Scientist: What surface does this minibinder cover?

Colleague: A largely hydrophobic patch of helices and adjoining loops on SutR, an HTH-type transcriptional regulator from Comamonadaceae. All structures and binding outcomes here are computed predictions, with no assay behind them.

Scientist: The target sequence is: MNAFVEDFGVAVRQLREAHGWSQEQLAERSDLNRSYVGEVERGRVIPSIVTAHKLATALEINIVHLLSRCEQLGQSRLARRINLAAIAC

The 83-residue starting binder is: SLEGLTPEERVRAFEKELAYFERKLAGSEEYRPYLAFARSLLEFGKEAVARGDREEMKAFAKASVVVRQMLQRAVARVEAAAQ

Co-folded model of the target and the binder:
């Protein structure tokens, strides 16, 4: 299980959906393959900085905002897991 | 302060920090992708300096701040778990 890769994919998907775009539209805007965009969103590939930059530019945000969104998702996921572990005790 | 560093100095500083993070997180499957992403950022930074591309060097500087914070948190979690 790979939290960074999953969180990055969720961040990209959420931002794309906020624009109302299909994966194909995001792929065209980012100059990436549509299949690859799908793999990124599903958390099946480790993104490179070049990929992250292309996606951020296409989504009309800077790379700092995209990475910060990813970190926020990770922090929220960790907080929920800690609460579940405390309850299961 | 990183504000006073040249782009080449920023890349060199990040390389040293990444080596530290790689040692602290060695063998961690959970953090391997964070290290892989950081390594791609280092290579991008080296290429940006080689090209003399000011916009790319600014992009490197911005991204390196966030990636450093992510890795610092990862090390903190690993060290806390070892207690």
């Amino acid at each position: 299980m790979n939290a960074f890769v999953e969180d990055f994919g969720v961040a990209v998907r959420q931002l794309r959906e906020a624009h109302g775009w299909s994966q194909e539209q995001l792929a065209e805007r980012s100059d990436l393959n549509r299949s690859y965009v799908g793999e990124v969103e599903r958390g099946r590939v480790i993104p490179s900085i070049v990929t992250a930059h292309k996606l951020a530019t296409a989504l009309e945000i800077n790379i700092v905002h995209l990475l910060s969104r990813c970190e926020q998702l990770g922090q929220s996921r960790l907080a929920r897991r800690i609460n579940l572990a405390a309850i299961a005790c | 302060s990183l504000e006073g560093l040249t782009p080449e100095e920023r890349v060199r500083a990040f390389e040293k920090e990444l080596a530290y993070f790689e040692r602290k997180l060695a063998g961690s499957e959970e953090y391997r992708p964070y290290l892989a992403f950081a390594r791609s950022l280092l290579e991008f930074g080296k290429e940006a300096v080689a090209r003399g591309d000011r916009e790319e060097m600014k992009a490197f500087a911005k991204a390196s701040v966030v990636v450093r914070q992510m890795l610092q948190r990862a090390v903190a979690r690993v060290e806390a778990a070892a207690q």

What does Y34L, in the binder's second helix, do?

Colleague: It is predicted to improve binding. Tyrosine and leucine both rest against target Phe4, so a smaller, purely nonpolar side chain may simply fit that ring better. This variant becomes the parent sequence, the best design so far and the basis for further mutations.

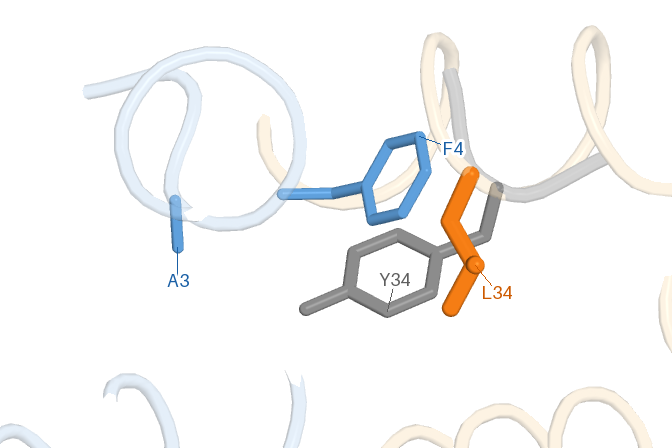
Y34L beside target Ala3 and Phe4, with the old side chain gray, the new one orange and target residues blue. Dashes in these pictures mark polar contacts in a single prediction; the text goes by what most predictions agree on, which may be fewer bonds.

Scientist: And P33W/A63F, in the second and third helices?

Colleague: The pair is predicted to impair binding severely. In the parent sequence, Pro33 lies against target Asn2, Val5 and Ile46, while binder Ala63 grazes target Val64 and Leu67. The variant cannot be placed reliably. Crowding by the large rings is plausible, but neither mutation can be blamed alone.

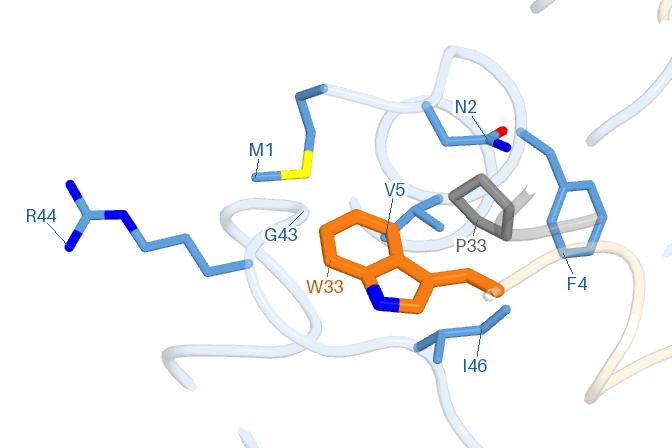
P33W with target residues including Asn2, Val5 and Ile46.

Scientist: What about K62R, in the third helix?

Colleague: Predicted binding is essentially unchanged. Both side chains are long and positive, and both lean on target Val64. The parent sequence keeps lysine.

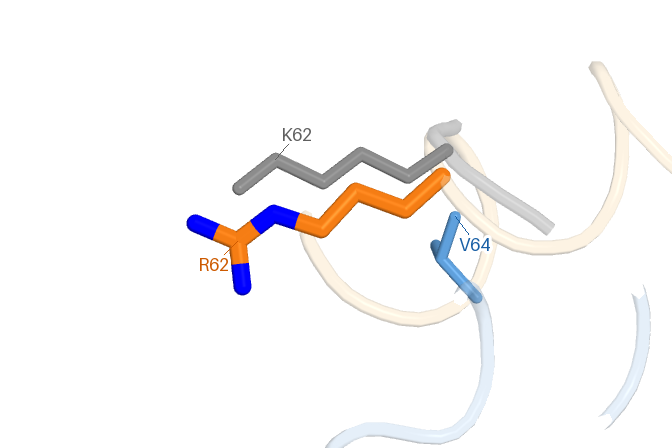
K62R beside target Val64.

Scientist: How does A63Q/V67K, on the same helix, fare?

Colleague: It is predicted to impair binding greatly and is dropped. Binder Ala63 and Val67 both brush target Leu67, and the variant has no dependable bound structure. Longer polar side chains may be costly beside this hydrophobic surface, though their separate effects are unknown.

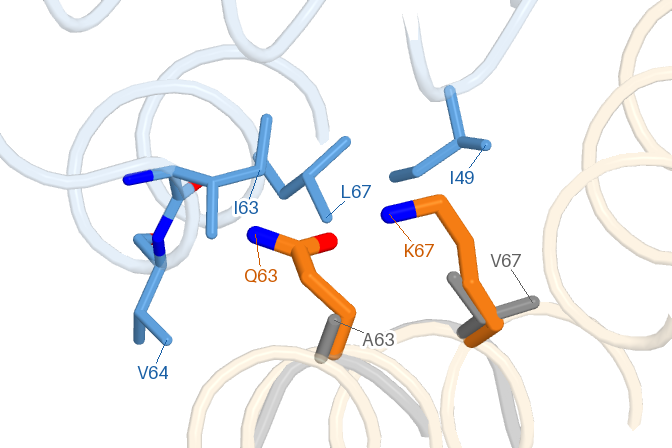
A63Q/V67K laid onto the parent sequence's pose, with target Ile49, Ile63, Val64 and Leu67.

Scientist: What happens with S40G, in the second helix?

Colleague: Glycine is predicted to impair binding, so serine stays. Binder Ser40 contacts target Ser48 and hydrogen bonds to the backbone of target Ile49, whereas glycine hardly reaches Ile49. Binder Phe37 also loses touch with Ser48. A new hydrogen bond from binder Arg73 to target Gln75 apparently does not compensate.

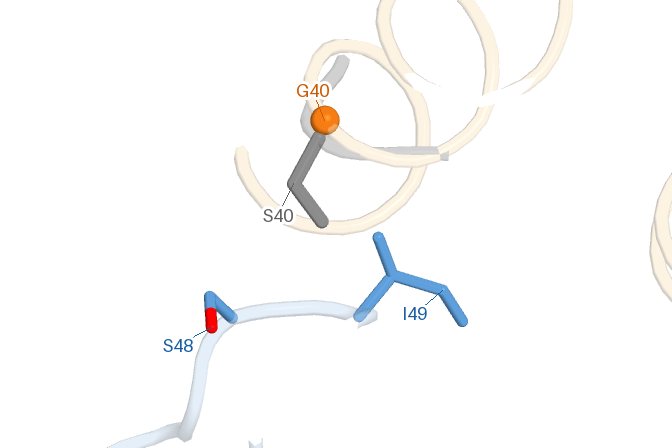
S40G beside target Ser48 and Ile49.

Scientist: And M70Y, in the third helix?

Colleague: That mutation is predicted to impair binding and is not kept. Binder Met70 fits against target Phe4, Cys70 and Glu71. Tyrosine meets target Ala3 and Phe4 and hydrogen bonds to Asp7 and the Cys70 backbone. However, binder Pro33 loses target Val5 and Ile46, and binder Phe37 trades target Pro47 for Ile46. The rigid ring may shift the binder where flexible methionine adapts.

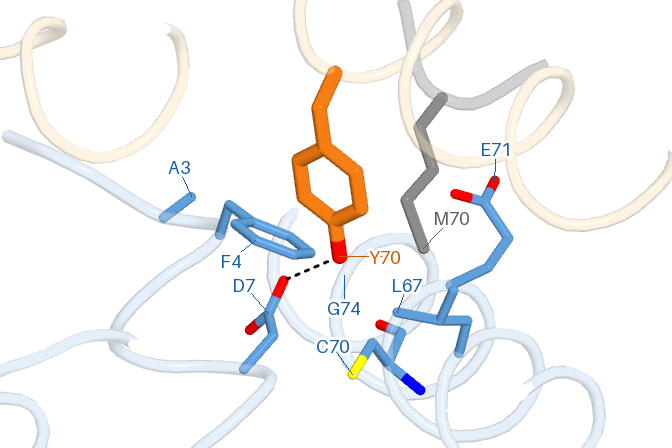
M70Y with target residues including Phe4, Asp7, Cys70 and Glu71.

Scientist: What does E56K/Q69R, also in the third helix, do?

Colleague: It is predicted to improve binding greatly and becomes the parent sequence. Binder Gln69 only skims target Glu71, but arginine forms a salt bridge with it. Binder position 56 has no lasting contact either way, and binder Met70 loses target Cys70. The new charge pair is a likely contributor, although no variant separates the mutations.

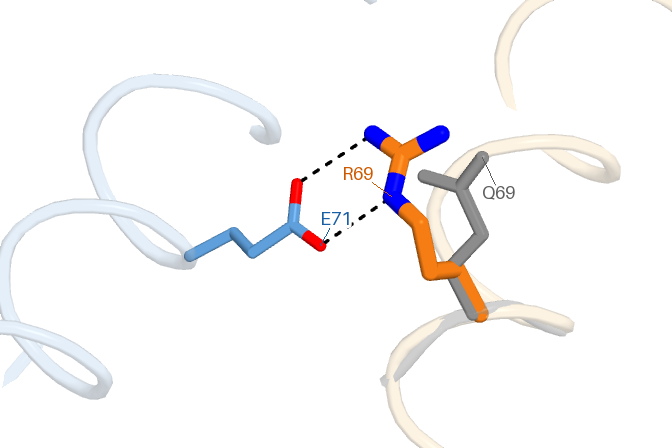
Q69R beside target Glu71.

Scientist: How about F44L, in the second helix?

Colleague: It leaves predicted binding about the same. Either side chain covers target Ile49, suggesting that this contact does not require an aromatic ring. The parent sequence retains Phe44.

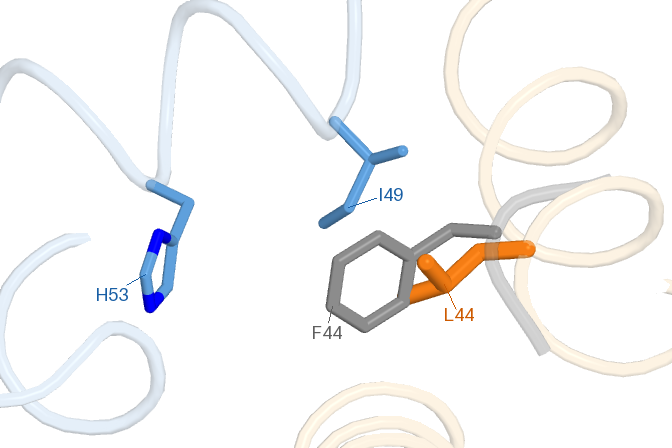
F44L beside target Ile49 and His53.

Scientist: Back at binder position 62, what does K62Q do?

Colleague: Glutamine is predicted to improve binding and is carried forward. It rests on target Val64 just as lysine does, so the contacts do not explain the gain. Since arginine makes little difference, removing the positive charge may be what helps.

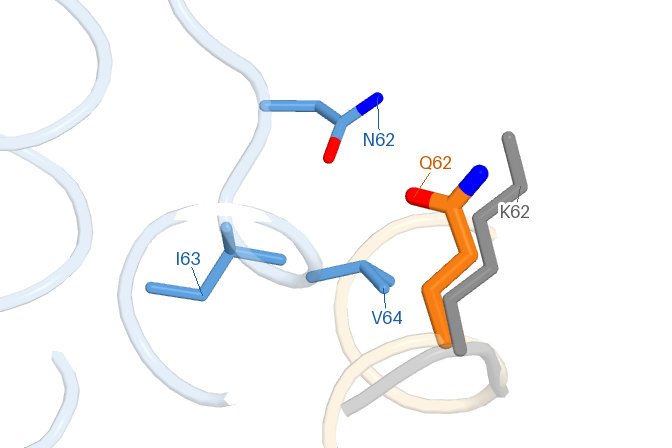
K62Q with target Asn62, Ile63 and Val64.

Scientist: And L5M/L41A/R73S?

Colleague: Together they are predicted to improve binding, giving a new parent sequence. Binder position 5, in a loop, has no stable target contact before or after. In the second helix, Ala41 keeps leucine's contact with target Ile49. In the third, Ser73 gives up arginine's salt bridge to target Glu71 and its contact with Gln75.

Elsewhere, binder Phe44 gains target His53, binder Gln62 hydrogen bonds to target Asn62, and binder Val66 gains target Val64, while binder Met70 loses target Leu67. Smaller side chains may let the helices settle differently, but the credit belongs to the combination.

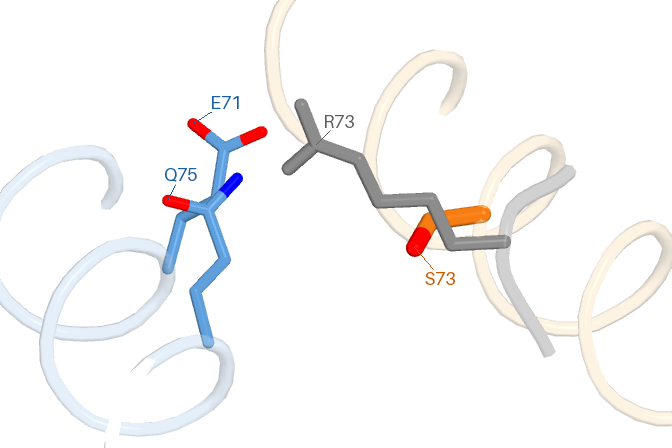
R73S beside target Glu71 and Gln75.

Scientist: What comes of F44H?

Colleague: Histidine is predicted to impair binding and is set aside. Binder Phe44 now spans target Ile49, Val50 and His53, and histidine keeps only Ile49 and Val50. The hydrogen bonds from binder Glu55 to target His53 and from binder Gln62 to target Asn62 also disappear. A smaller, more polar ring probably suits this patch less well.

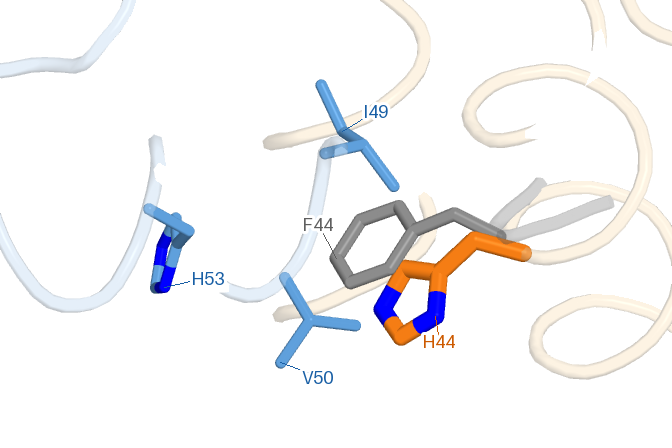
F44H with target Ile49, Val50 and His53.

Scientist: What about P33L/F44A/R77E?

Colleague: This variant is predicted to impair binding sharply, so the parent sequence stands. Binder Leu33 keeps proline's contacts with target Val5 and Ile46 and adds Asn2. In the third helix, Glu77 exchanges arginine's contact with target Leu78 for a salt bridge to target Arg81. But binder Ala44 loses target His53 and scarcely reaches Ile49 and Val50. The binder's Glu55 and Gln62 hydrogen bonds go, as does its Val66 contact with target Val64. Losing the ring is a plausible cause, though it is not isolated here.

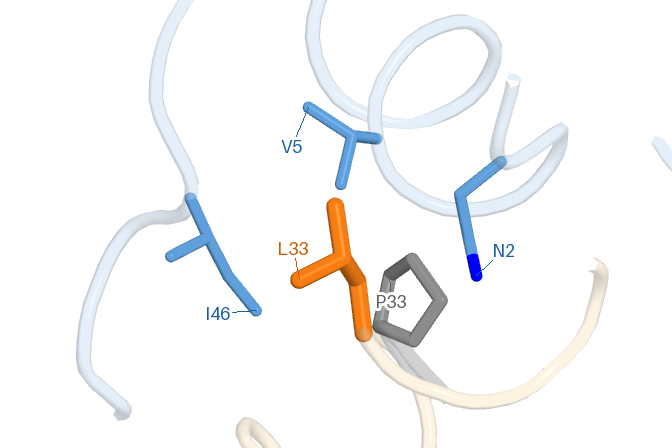
P33L with target Asn2, Val5 and Ile46.

Scientist: And R77M alone?

Colleague: Predicted binding holds roughly steady. Methionine lies against target Leu78 as arginine does, suggesting that this contact needs no charge. Binder Glu55 loses its hydrogen bond to target His53 at little apparent cost. Arg77 remains in the parent sequence.

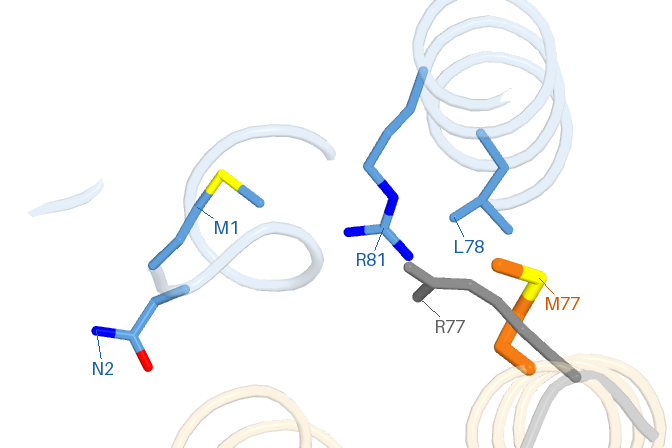
R77M with target Met1, Asn2, Leu78 and Arg81.

Scientist: How does S40A compare?

Colleague: It is predicted to impair binding and is not adopted. Alanine has no hydroxyl for the backbone hydrogen bond to target Ile49, which it merely grazes, and it loses target Ser48. Binder Phe44 and Glu55 also part from target His53, and binder Gln62 loses its bond to target Asn62. Alanine favors helices, so the missing hydroxyl seems a better explanation than flexibility for both this and the glycine result.

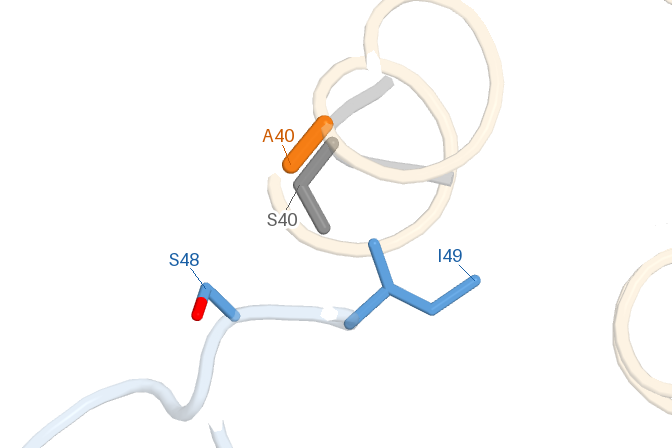
S40A beside target Ser48 and Ile49.

Scientist: What does F37W/A63F do?

Colleague: These mutations are predicted to impair binding heavily, and neither is kept. Binder Phe37, in the second helix, nestles among target Phe4, Pro47, Ser48, Ile49, Ala52 and Leu67. Tryptophan adds Ile46 and a hydrogen bond to the Pro47 backbone but loses Ser48 and Ala52. Binder Phe63 meets target Ile49 and Leu67 instead of alanine's partner, target Ile63. Binder Pro33, Ser40 and Ala41 all lose contacts, suggesting that the combined bulk unseats the second helix.

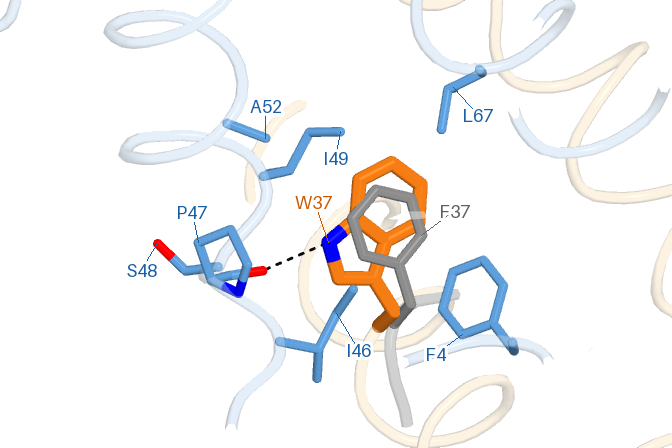
F37W with target residues including Phe4, Pro47, Ile49, Ala52 and Leu67.

Scientist: And S40Y?

Colleague: Tyrosine is predicted to impair binding severely, so serine remains. It still touches target Ser48 but loses the Ile49 backbone hydrogen bond, and the binder's links to target His53 and Asn62 vanish too. Its hydroxyl probably sits too far out to replace serine's.

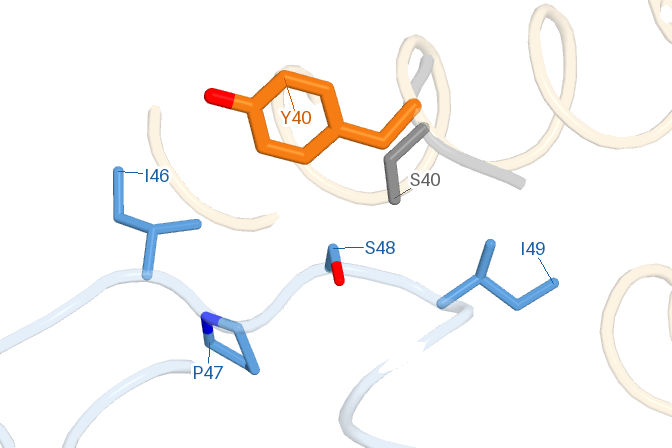
S40Y with target Ile46, Pro47, Ser48 and Ile49.

Scientist: What about F37A?

Colleague: It is predicted to impair binding greatly and is discarded. No reliable bound arrangement emerges. A methyl group presumably cannot fill the hydrophobic pocket that binder Phe37 occupies between target Phe4, Ile49 and Leu67.

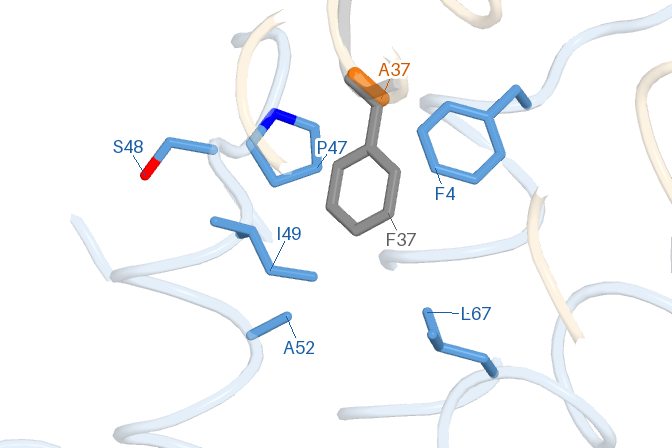
F37A laid onto the parent sequence's pose, with target Phe4, Pro47, Ser48, Ile49, Ala52 and Leu67.

Scientist: Which design is best overall?

Colleague: The one carrying L5M/Y34L/L41A/E56K/K62Q/Q69R/R73S. These mutations together are predicted to improve binding greatly over the start, and the interface is modelled with confidence. Its sequence is: SLEGMTPEERVRAFEKELAYFERKLAGSEEYRPLLAFARSALEFGKEAVARGDREKMKAFAQASVVVRRMLQSAVARVEAAAQ

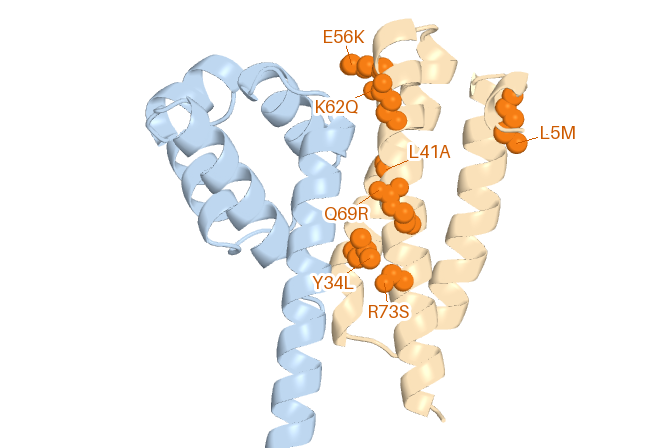
The whole final complex, with the target pale blue, the binder pale orange and side chains that differ from the start as orange spheres.

Scientist: So what does this target want from a binder?

Colleague: On the binder's second helix, the predictions favor Phe37 in the hydrophobic pocket, Leu34 against target Phe4, and Ser40, whose short hydroxyl side chain reaches the target Ile49 backbone. Binder position 44 does best with a sizeable nonpolar residue over Ile49.

On the third helix, they favor neutral Gln62 by target Asn62 and Val64, and flexible Met70 against target Phe4. Evidence from combined mutations also supports binder Arg69 opposite target Glu71 and a small residue at binder position 63.

They argue against removing the binder's ring at 37, enlarging 37 and 63 together, replacing Ser40, or placing histidine at 44 or tyrosine at 70. An added hydrogen bond or salt bridge is not expected to help when the surrounding packing is lost.